The binder covered a largely helical patch of Rof, a transcriptional antiterminator from Campylobacterales. On this surface, acidic side chains lay beside small hydrophobic ones, bordered by strand residues and the C-terminal loop. All structures and outcomes described here were predicted by computation, and none was measured in an assay.

Target sequence: MDKKYTPVPCAFYDEFEVAAVKGQICEIVYLENDVEKIIKSKIINLQTKDKEEFVILENNQKIRLDFIQLFNGESPKNKKYC

Starting binder, a nanobody: QVQLVESGGGLVQAGGSLRLSCAASGFTVSGRANAWFRRAPGKEREFVAAIASRRGSTFYTDSVKGRFTISRDHAKNTVSLQMNSLRPEDTAVYYCATFGVGTGSAYWGQGTRVTVSA

In silico complex, binder last:
Amino acid sequence: MDKKYTPVPCAFYDEFEVAAVKGQICEIVYLENDVEKIIKSKIINLQTKDKEEFVILENNQKIRLDFIQLFNGESPKNKKYC
Amino acid sequence: QVQLVESGGGLVQAGGSLRLSCAASGFTVSGRANAWFRRAPGKEREFVAAIASRRGSTFYTDSVKGRFTISRDHAKNTVSLQMNSLRPEDTAVYYCATFGVGTGSAYWGQGTRVTVSA
Repeated sequence: MDKKYTPVPCAFYDEFEVAAVKGQICEIVYLENDVEKIIKSKIINLQTKDKEEFVILENNQKIRLDFIQLFNGESPKNKKYC
Repeated sequence: QVQLVESGGGLVQAGGSLRLSCAASGFTVSGRANAWFRRAPGKEREFVAAIASRRGSTFYTDSVKGRFTISRDHAKNTVSLQMNSLRPEDTAVYYCATFGVGTGSAYWGQGTRVTVSA
């Protein structure tokens, strides 16, 4: 499904980035084809391609940031905008 | 050739201050997350501080909050750690790290030693 990317709040992006720096095992709840899925993994990279932003997991799975519903139990709706 | 070189370590009395510097070569610190880690004798390496790539948001481990300040100088291509109110438990080798070099793995410096005496 080709949803237009909606940038996440910068505070939410910073959380992903620092988790990758720490090598932290993260719990990610995300939508894939409108189905909610849960994965526990380290984030090994962040990537921007065609103005869309992604996390890259240990298994090389890419998750676009705006599909992430919860990150370590936190919703992007609870993060302050920059 | 990508290189991170830490400096500024040394011996200091408790309550004192040190400023660590991390000089980057072969790449720019701009647009990357930068961090300091430390390894105390007989312990695993632990996170100390990070500065985020985009807006320079800073993150600290609880034991250093209010005492340590991470900063980045884009013109000098350096990352620094100002360490105030030092305690003996801050004694460690301090490592600079940069994320996003190559395949997104952290790139590490060789470390600089900090010893805080009572």

Residues are numbered sequentially along each chain, without an antibody scheme. Each trial edited the running best, which was initially the starting binder.

## Trial 1: F99T

The CDR3 edit F99T left the ranking about the same and was not kept. Threonine rested against the target's Val21 as phenylalanine had, suggesting that this contact did not require an aromatic ring.

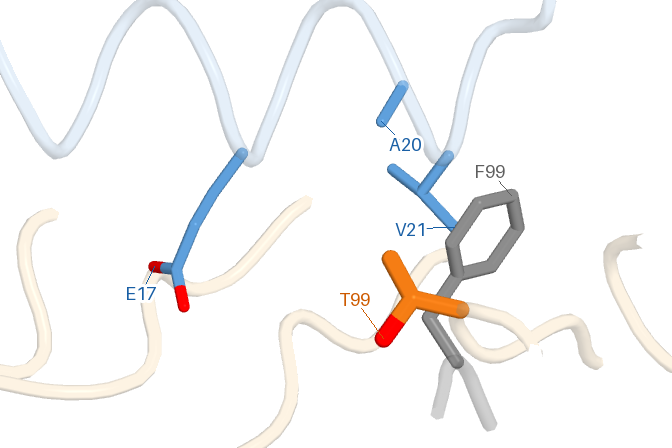
F99T, with the old side chain gray, the new one orange and target residues Glu17, Ala20 and Val21 blue. Throughout, dashed lines are the polar contacts of just the one model drawn; a bond that most other predictions lack is treated as absent in the text.

## Trial 2: F99I, T103Q

Together, F99I and T103Q scored level with the running best, which stayed in place. Ile99 preserved the hydrophobic contact with the target's Val21, while Gln103, like the threonine before it, only grazed the target's Asn45.

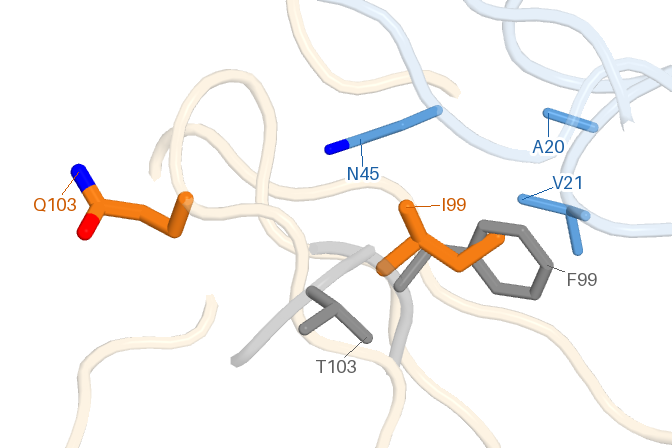
F99I and T103Q beside target residues Ala20, Val21 and Asn45.

## Trial 3: A33R, A52H, R54V, G104N

The variant carrying A33R, A52H, R54V and G104N ranked far lower and was dropped. It could not be placed reliably on the target, so its contacts were unknown. Previously, the binder's Ala33 and Ala52 had sat against the target's Glu17 and Asp14, and its Arg54 had formed a salt bridge with the target's Glu53. Crowding at the alanine sites and loss of that charge pair were both plausible causes.

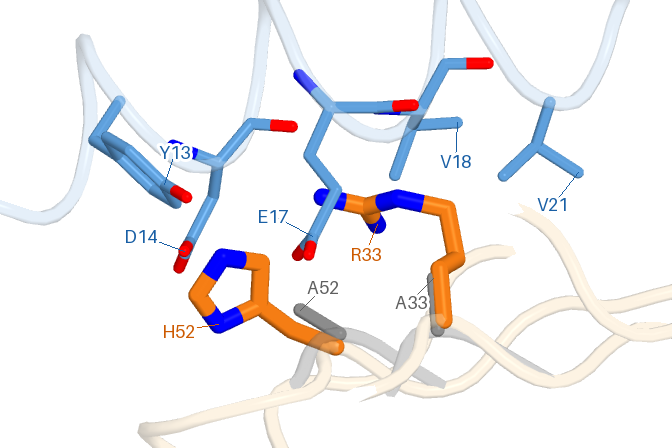
A33R and A52H laid onto the earlier design's pose, with target residues Tyr13, Asp14, Glu17, Val18 and Val21.

## Trial 4: S53H, G104L

Combining S53H with G104L made no appreciable difference to predicted binding, and neither was retained. The binder's His53 kept serine's hydrogen bonding to the target's Glu17 and also reached Tyr13. Leu104 met the target's Ala20 and Asn45, with a backbone hydrogen bond to the latter, where glycine had made little contact. The added contacts did not translate into a better rank.

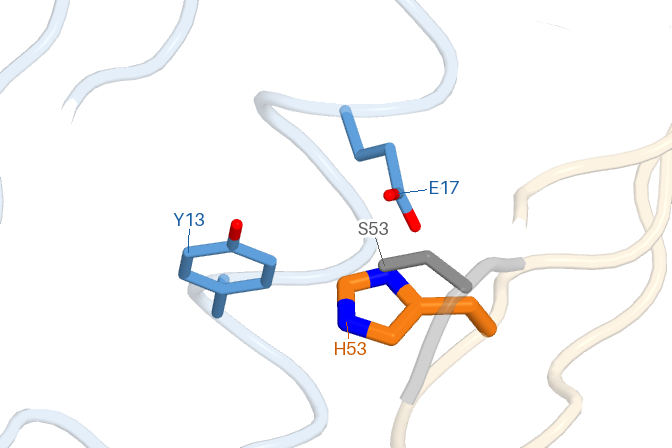
S53H with target residues Tyr13 and Glu17.

## Trial 5: T103A

On its own, T103A was predicted to boost binding, and the variant became the running best. Threonine had skimmed the target's Asn45, and alanine made only faint contacts, though over a wider area. The clearer change lay next door: the binder's Gly102 gained a backbone-to-backbone hydrogen bond with the target's Leu46, and Gly104 a backbone hydrogen bond to the target's Asn45. The smaller side chain may have let CDR3 settle against this strand.

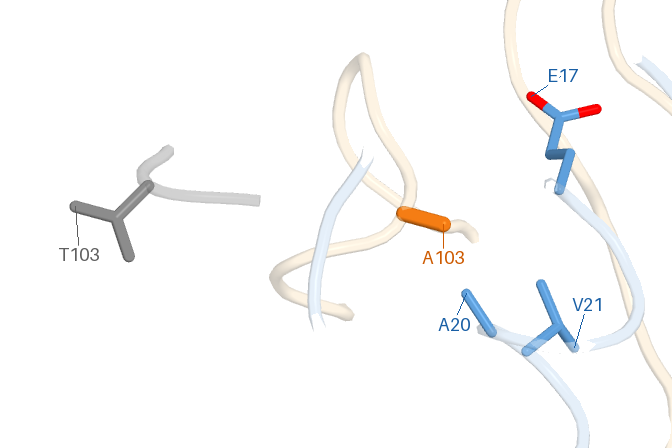
T103A near target residues Glu17, Ala20 and Val21, with the old binder laid onto the new pose.

## Trial 6: A52L, T58L

A52L and T58L, both in CDR2, ranked alongside the running best and were not adopted. Leu52 extended alanine's contact with the target's Asp14 to Glu17 and Val18, but the binder's Ala50, Ser57 and Phe59 each lost some packing against the same helix. These changes may have cancelled out. Position 58 made no lasting target contact with either side chain.

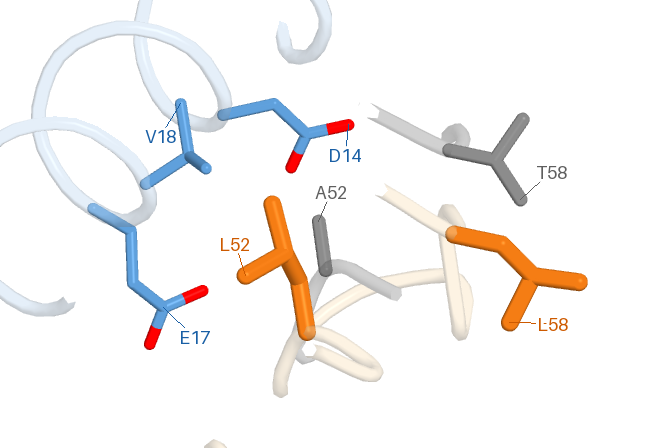
A52L and T58L with target residues Asp14, Glu17 and Val18.

## Trial 7: R55Y, S57T, F59M, G104E

With R55Y, S57T, F59M and G104E, the ranking was essentially unchanged, so the running best stood. Tyr55 lay against the target's Cys10, Ala11 and Lys80, and CDR2 gained backbone hydrogen bonds to Asp14. Met59 kept phenylalanine's contact with the target's Val18 but exchanged Asp14 and Glu15 for Lys22. Glu104 lost glycine's backbone bond to the target's Asn45, possibly offsetting gains in CDR2.

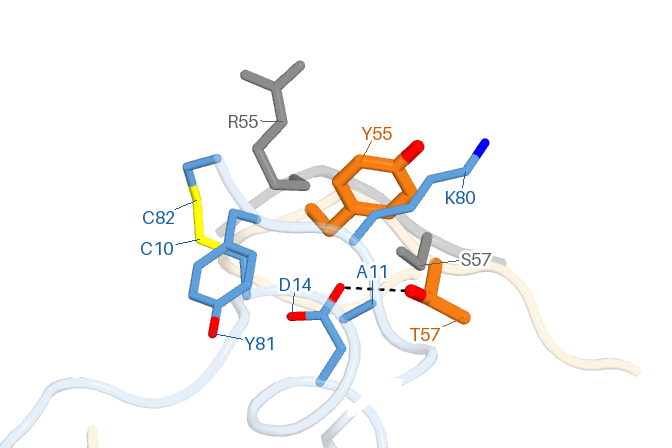
R55Y and S57T among target residues Cys10, Ala11, Asp14 and Lys80 to Cys82.

## Trial 8: G102I, A103S

The pair G102I and A103S scored below the running best and was discarded. Ile102 gave up glycine's backbone pairing with the target's Leu46 and bonded to Asn45 instead, while Ser103 merely brushed that asparagine. A branched residue in place of flexible glycine may have constrained the loop, although neither edit was tested alone.

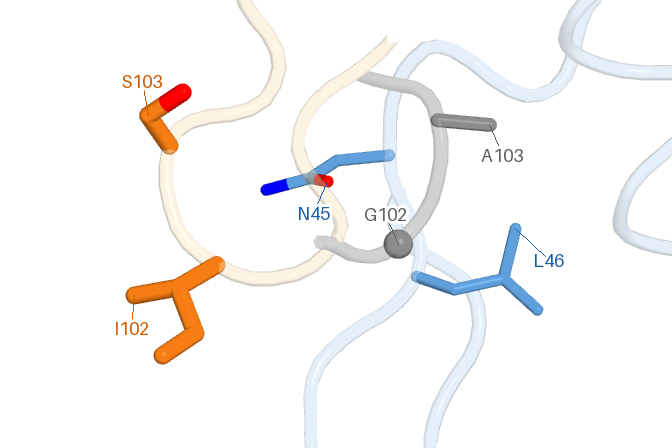
G102I and A103S near target residues Asn45 and Leu46, with the old binder laid onto the new pose.

## Trial 9: F59S, A106M

F59S and A106M together were predicted to boost binding greatly, and both were carried forward. The binder's Phe59 had covered the target's Asp14, Glu15 and Val18, whereas serine hydrogen-bonded to Lys22. Met106 reached the target's Val21 from a position that had made no stable contact.

Removing a ring from beside acidic groups and covering a hydrophobic valine could each have helped, but their shares could not be separated. The binder's Arg54 also gained contacts with the target's Cys10 and Asp14. The gain came despite the loss of the CDR3 backbone bonds to the target's Asn45 and Leu46.

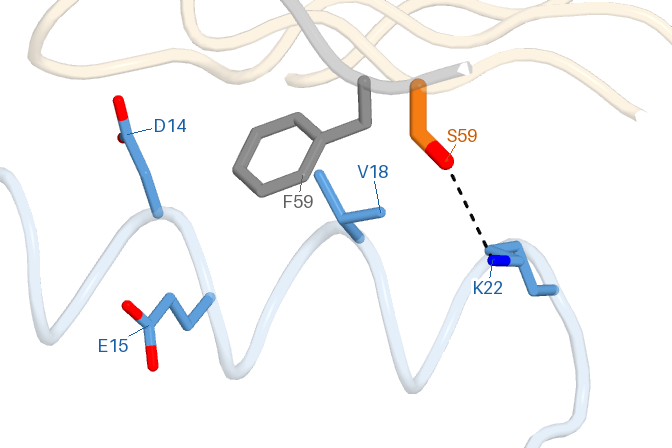
F59S with target residues Asp14, Glu15, Val18 and Lys22.

## Trial 10: S53H, R54V, R55D, S105I

Introducing S53H, R54V, R55D and S105I was predicted to diminish binding sharply, and the set was rejected. Val54 could not form arginine's salt bridge with the target's Glu53. Asp55 lost the packing against the target's Cys10, Ala11 and Lys80 and brought a negative charge close to Asp14. Both changes probably suited this acidic surface poorly. His53 still bonded to the target's Glu17, and Ile105 made no persistent contact.

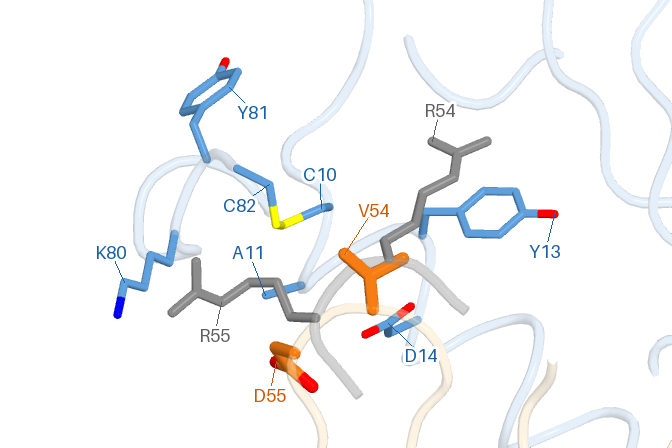
R54V and R55D among target residues Cys10, Ala11, Tyr13, Asp14 and Lys80 to Cys82.

## Trial 11: A52R

The single edit A52R scored far below the running best and was not kept. Arginine touched the target's Asp14, as alanine had, and also Val18, but formed no salt bridge. The binder's Arg54 lost its contacts with the target's Cys10 and Asp14, and Arg55 its contact with the target's Ala11. Since leucine had been tolerated here earlier, arginine's length or charge may have been what disturbed CDR2.

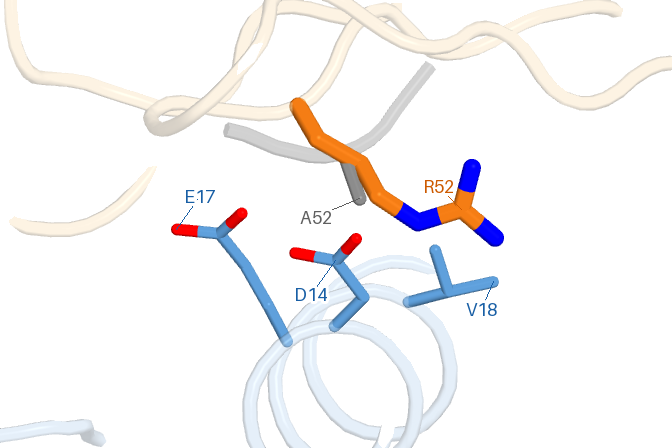
A52R beside target residues Asp14, Glu17 and Val18.

## Trial 12: V29I, A33P, R55L, A103T

A variant with V29I, A33P, R55L and A103T ranked higher and became the running best. Leu55 lay against the target's Cys10, Ala11, Lys80 and Cys82, and removed the positive charge that arginine had held near Lys80, a plausible benefit. Pro33 added the target's Val21 to the existing Glu17 contact, while Ile29 remained off the interface.

Although position 103 returned to threonine, the binder's Gly102 formed backbone bonds with the target's Asn45 and Leu46, and Val101 leaned on that leucine. Alanine at 103 was therefore not required for pairing with the strand.

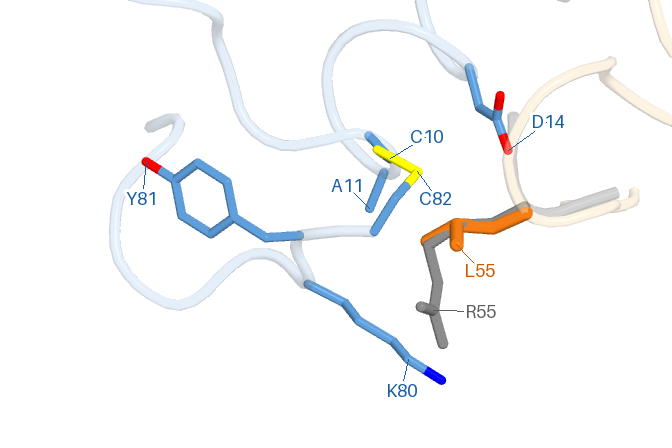
R55L among target residues Cys10, Ala11, Asp14 and Lys80 to Cys82.

## Trial 13: A52R, S53R, R54L, G100H

The combination of A52R, S53R, R54L and G100H ranked much lower and was set aside. The binder's Arg52 and Arg53 formed salt bridges with the target's Glu15 and Glu17, respectively. However, Leu54 lost the bridge to the target's Glu53, and Ser57 stopped hydrogen-bonding to the target's Asp14. The new charge pairs apparently did not compensate. His100, like glycine, scarcely met the target's Asn45.

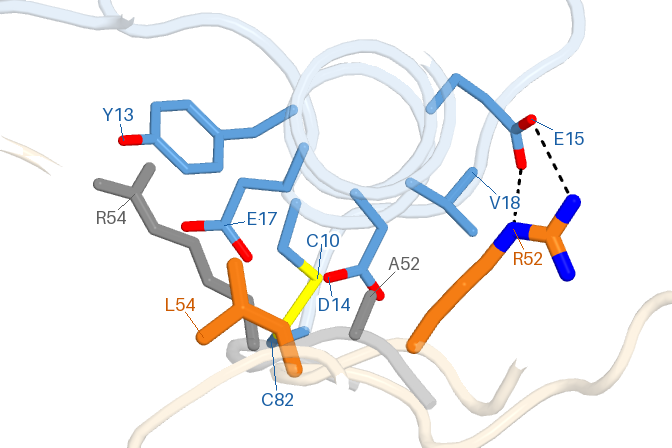
A52R and R54L with target residues including Cys10, Tyr13, Asp14, Glu15 and Val18.

## Trial 14: P33A

The reversion P33A scored about the same as the running best, so proline stayed. Alanine kept the contact with the target's Glu17 but not Val21, and the binder's Val101 and Gly102 lost their hold on the target's strand. Neither proline nor those strand contacts appeared essential in this design.

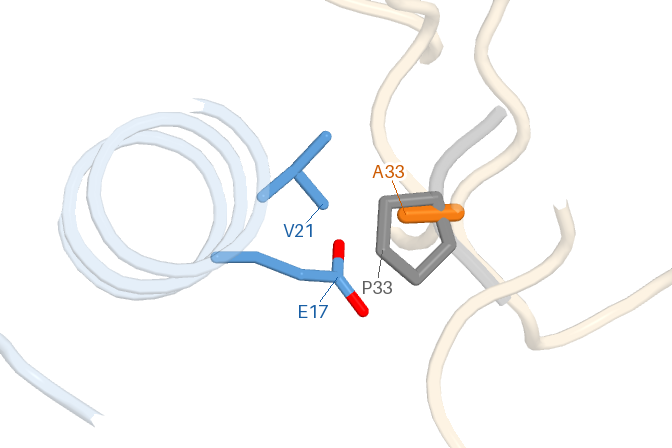
P33A beside target residues Glu17 and Val21.

## Trial 15: A52T, S53H, R54L, S59N

Taken together, A52T, S53H, R54L and S59N were predicted to diminish binding severely, and none was retained. Thr52, His53 and Asn59 hydrogen-bonded to the target's Asp14, Glu17 and Lys22, respectively. Leu54 kept arginine's packing against the target's Cys10 and Tyr13, but lost the Glu53 salt bridge and the backbone bond to Asp14. Those losses, along with looser contact between the binder's Ser57 and that aspartate, may have outweighed the gains.

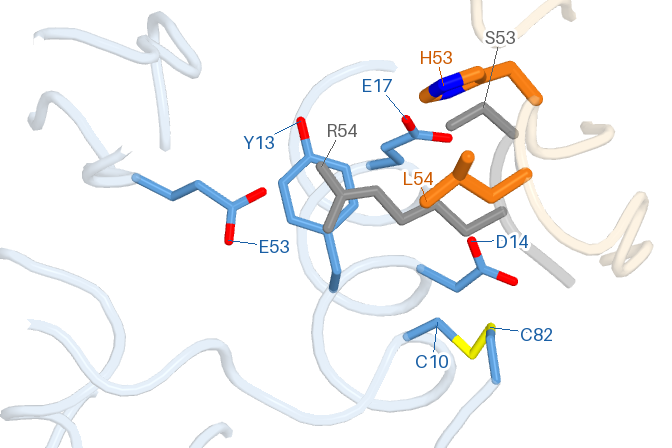
S53H and R54L with target residues including Cys10, Tyr13, Asp14, Glu17 and Glu53.

## Trial 16: A52T, G104D

Paired with G104D, A52T ranked lower, leaving the running best unchanged. Thr52 gained a hydrogen bond to the target's Asp14, but the binder's Ser57 lost both its bonding and its packing there. Asp104 gave up glycine's backbone bond to the target's Asn45. Either disruption could have accounted for the decline.

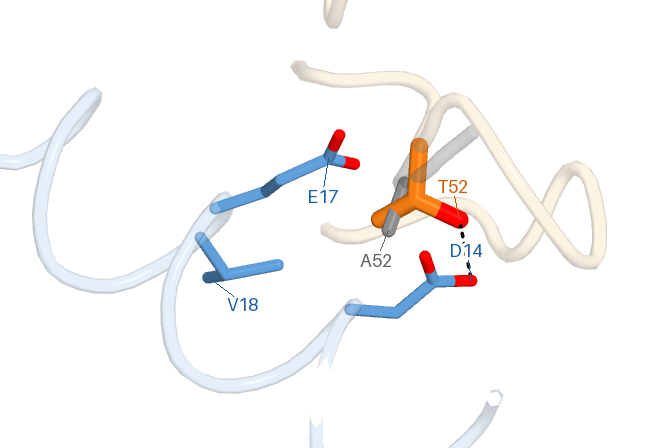
A52T beside target residues Asp14, Glu17 and Val18.

## The final design and the target's preferences

The best design overall came from trial 12. It ranked far higher than the start and had a confidently predicted interface. It carried V29I, A33P, R55L, F59S and A106M, with position 103 back at threonine.

Final sequence: QVQLVESGGGLVQAGGSLRLSCAASGFTISGRPNAWFRRAPGKEREFVAAIASRLGSTSYTDSVKGRFTISRDHAKNTVSLQMNSLRPEDTAVYYCATFGVGTGSMYWGQGTRVTVSA

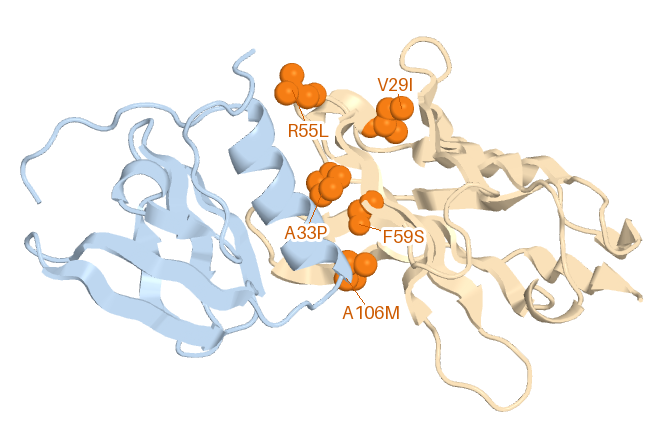
The final complex, with the target pale blue, the binder pale orange and side chains that differ from the start as orange spheres.

The predictions favored a binder whose CDR2 fitted closely along the acidic helix, with a small Ala52 against the target's Asp14 and with Ser53 and Ser57 hydrogen-bonding to the target's Glu17 and Asp14. They also favored arginine at binder position 54, bridging to the target's Glu53. Every variant lacking it ranked far lower, though each carried other edits too. At binder position 55, an uncharged, hydrophobic side chain appeared to suit the patch around the target's Cys10 and Lys80.

The target's Val21 was covered by the binder's nonpolar Pro33, Phe37, Phe99 and Met106, although positions 33 and 99 tolerated smaller residues, and the framework's Phe47 rested on the target's Lys22. The largest predicted gain came from a small polar residue at 59 combined with methionine at 106. Gly102 and Gly104 offered backbone bonds to the target's strand, but these were sometimes lost without a drop in rank.

The clearest edit to avoid was arginine at 52. On evidence from combined edits, the predictions also disfavored replacing Arg54, placing an acid at 55, putting threonine at 52 or introducing a branched residue at 102. Extra contacts, even salt bridges, brought no predicted benefit in variants that disturbed the binder's existing bonds to the target's Asp14 and Glu53.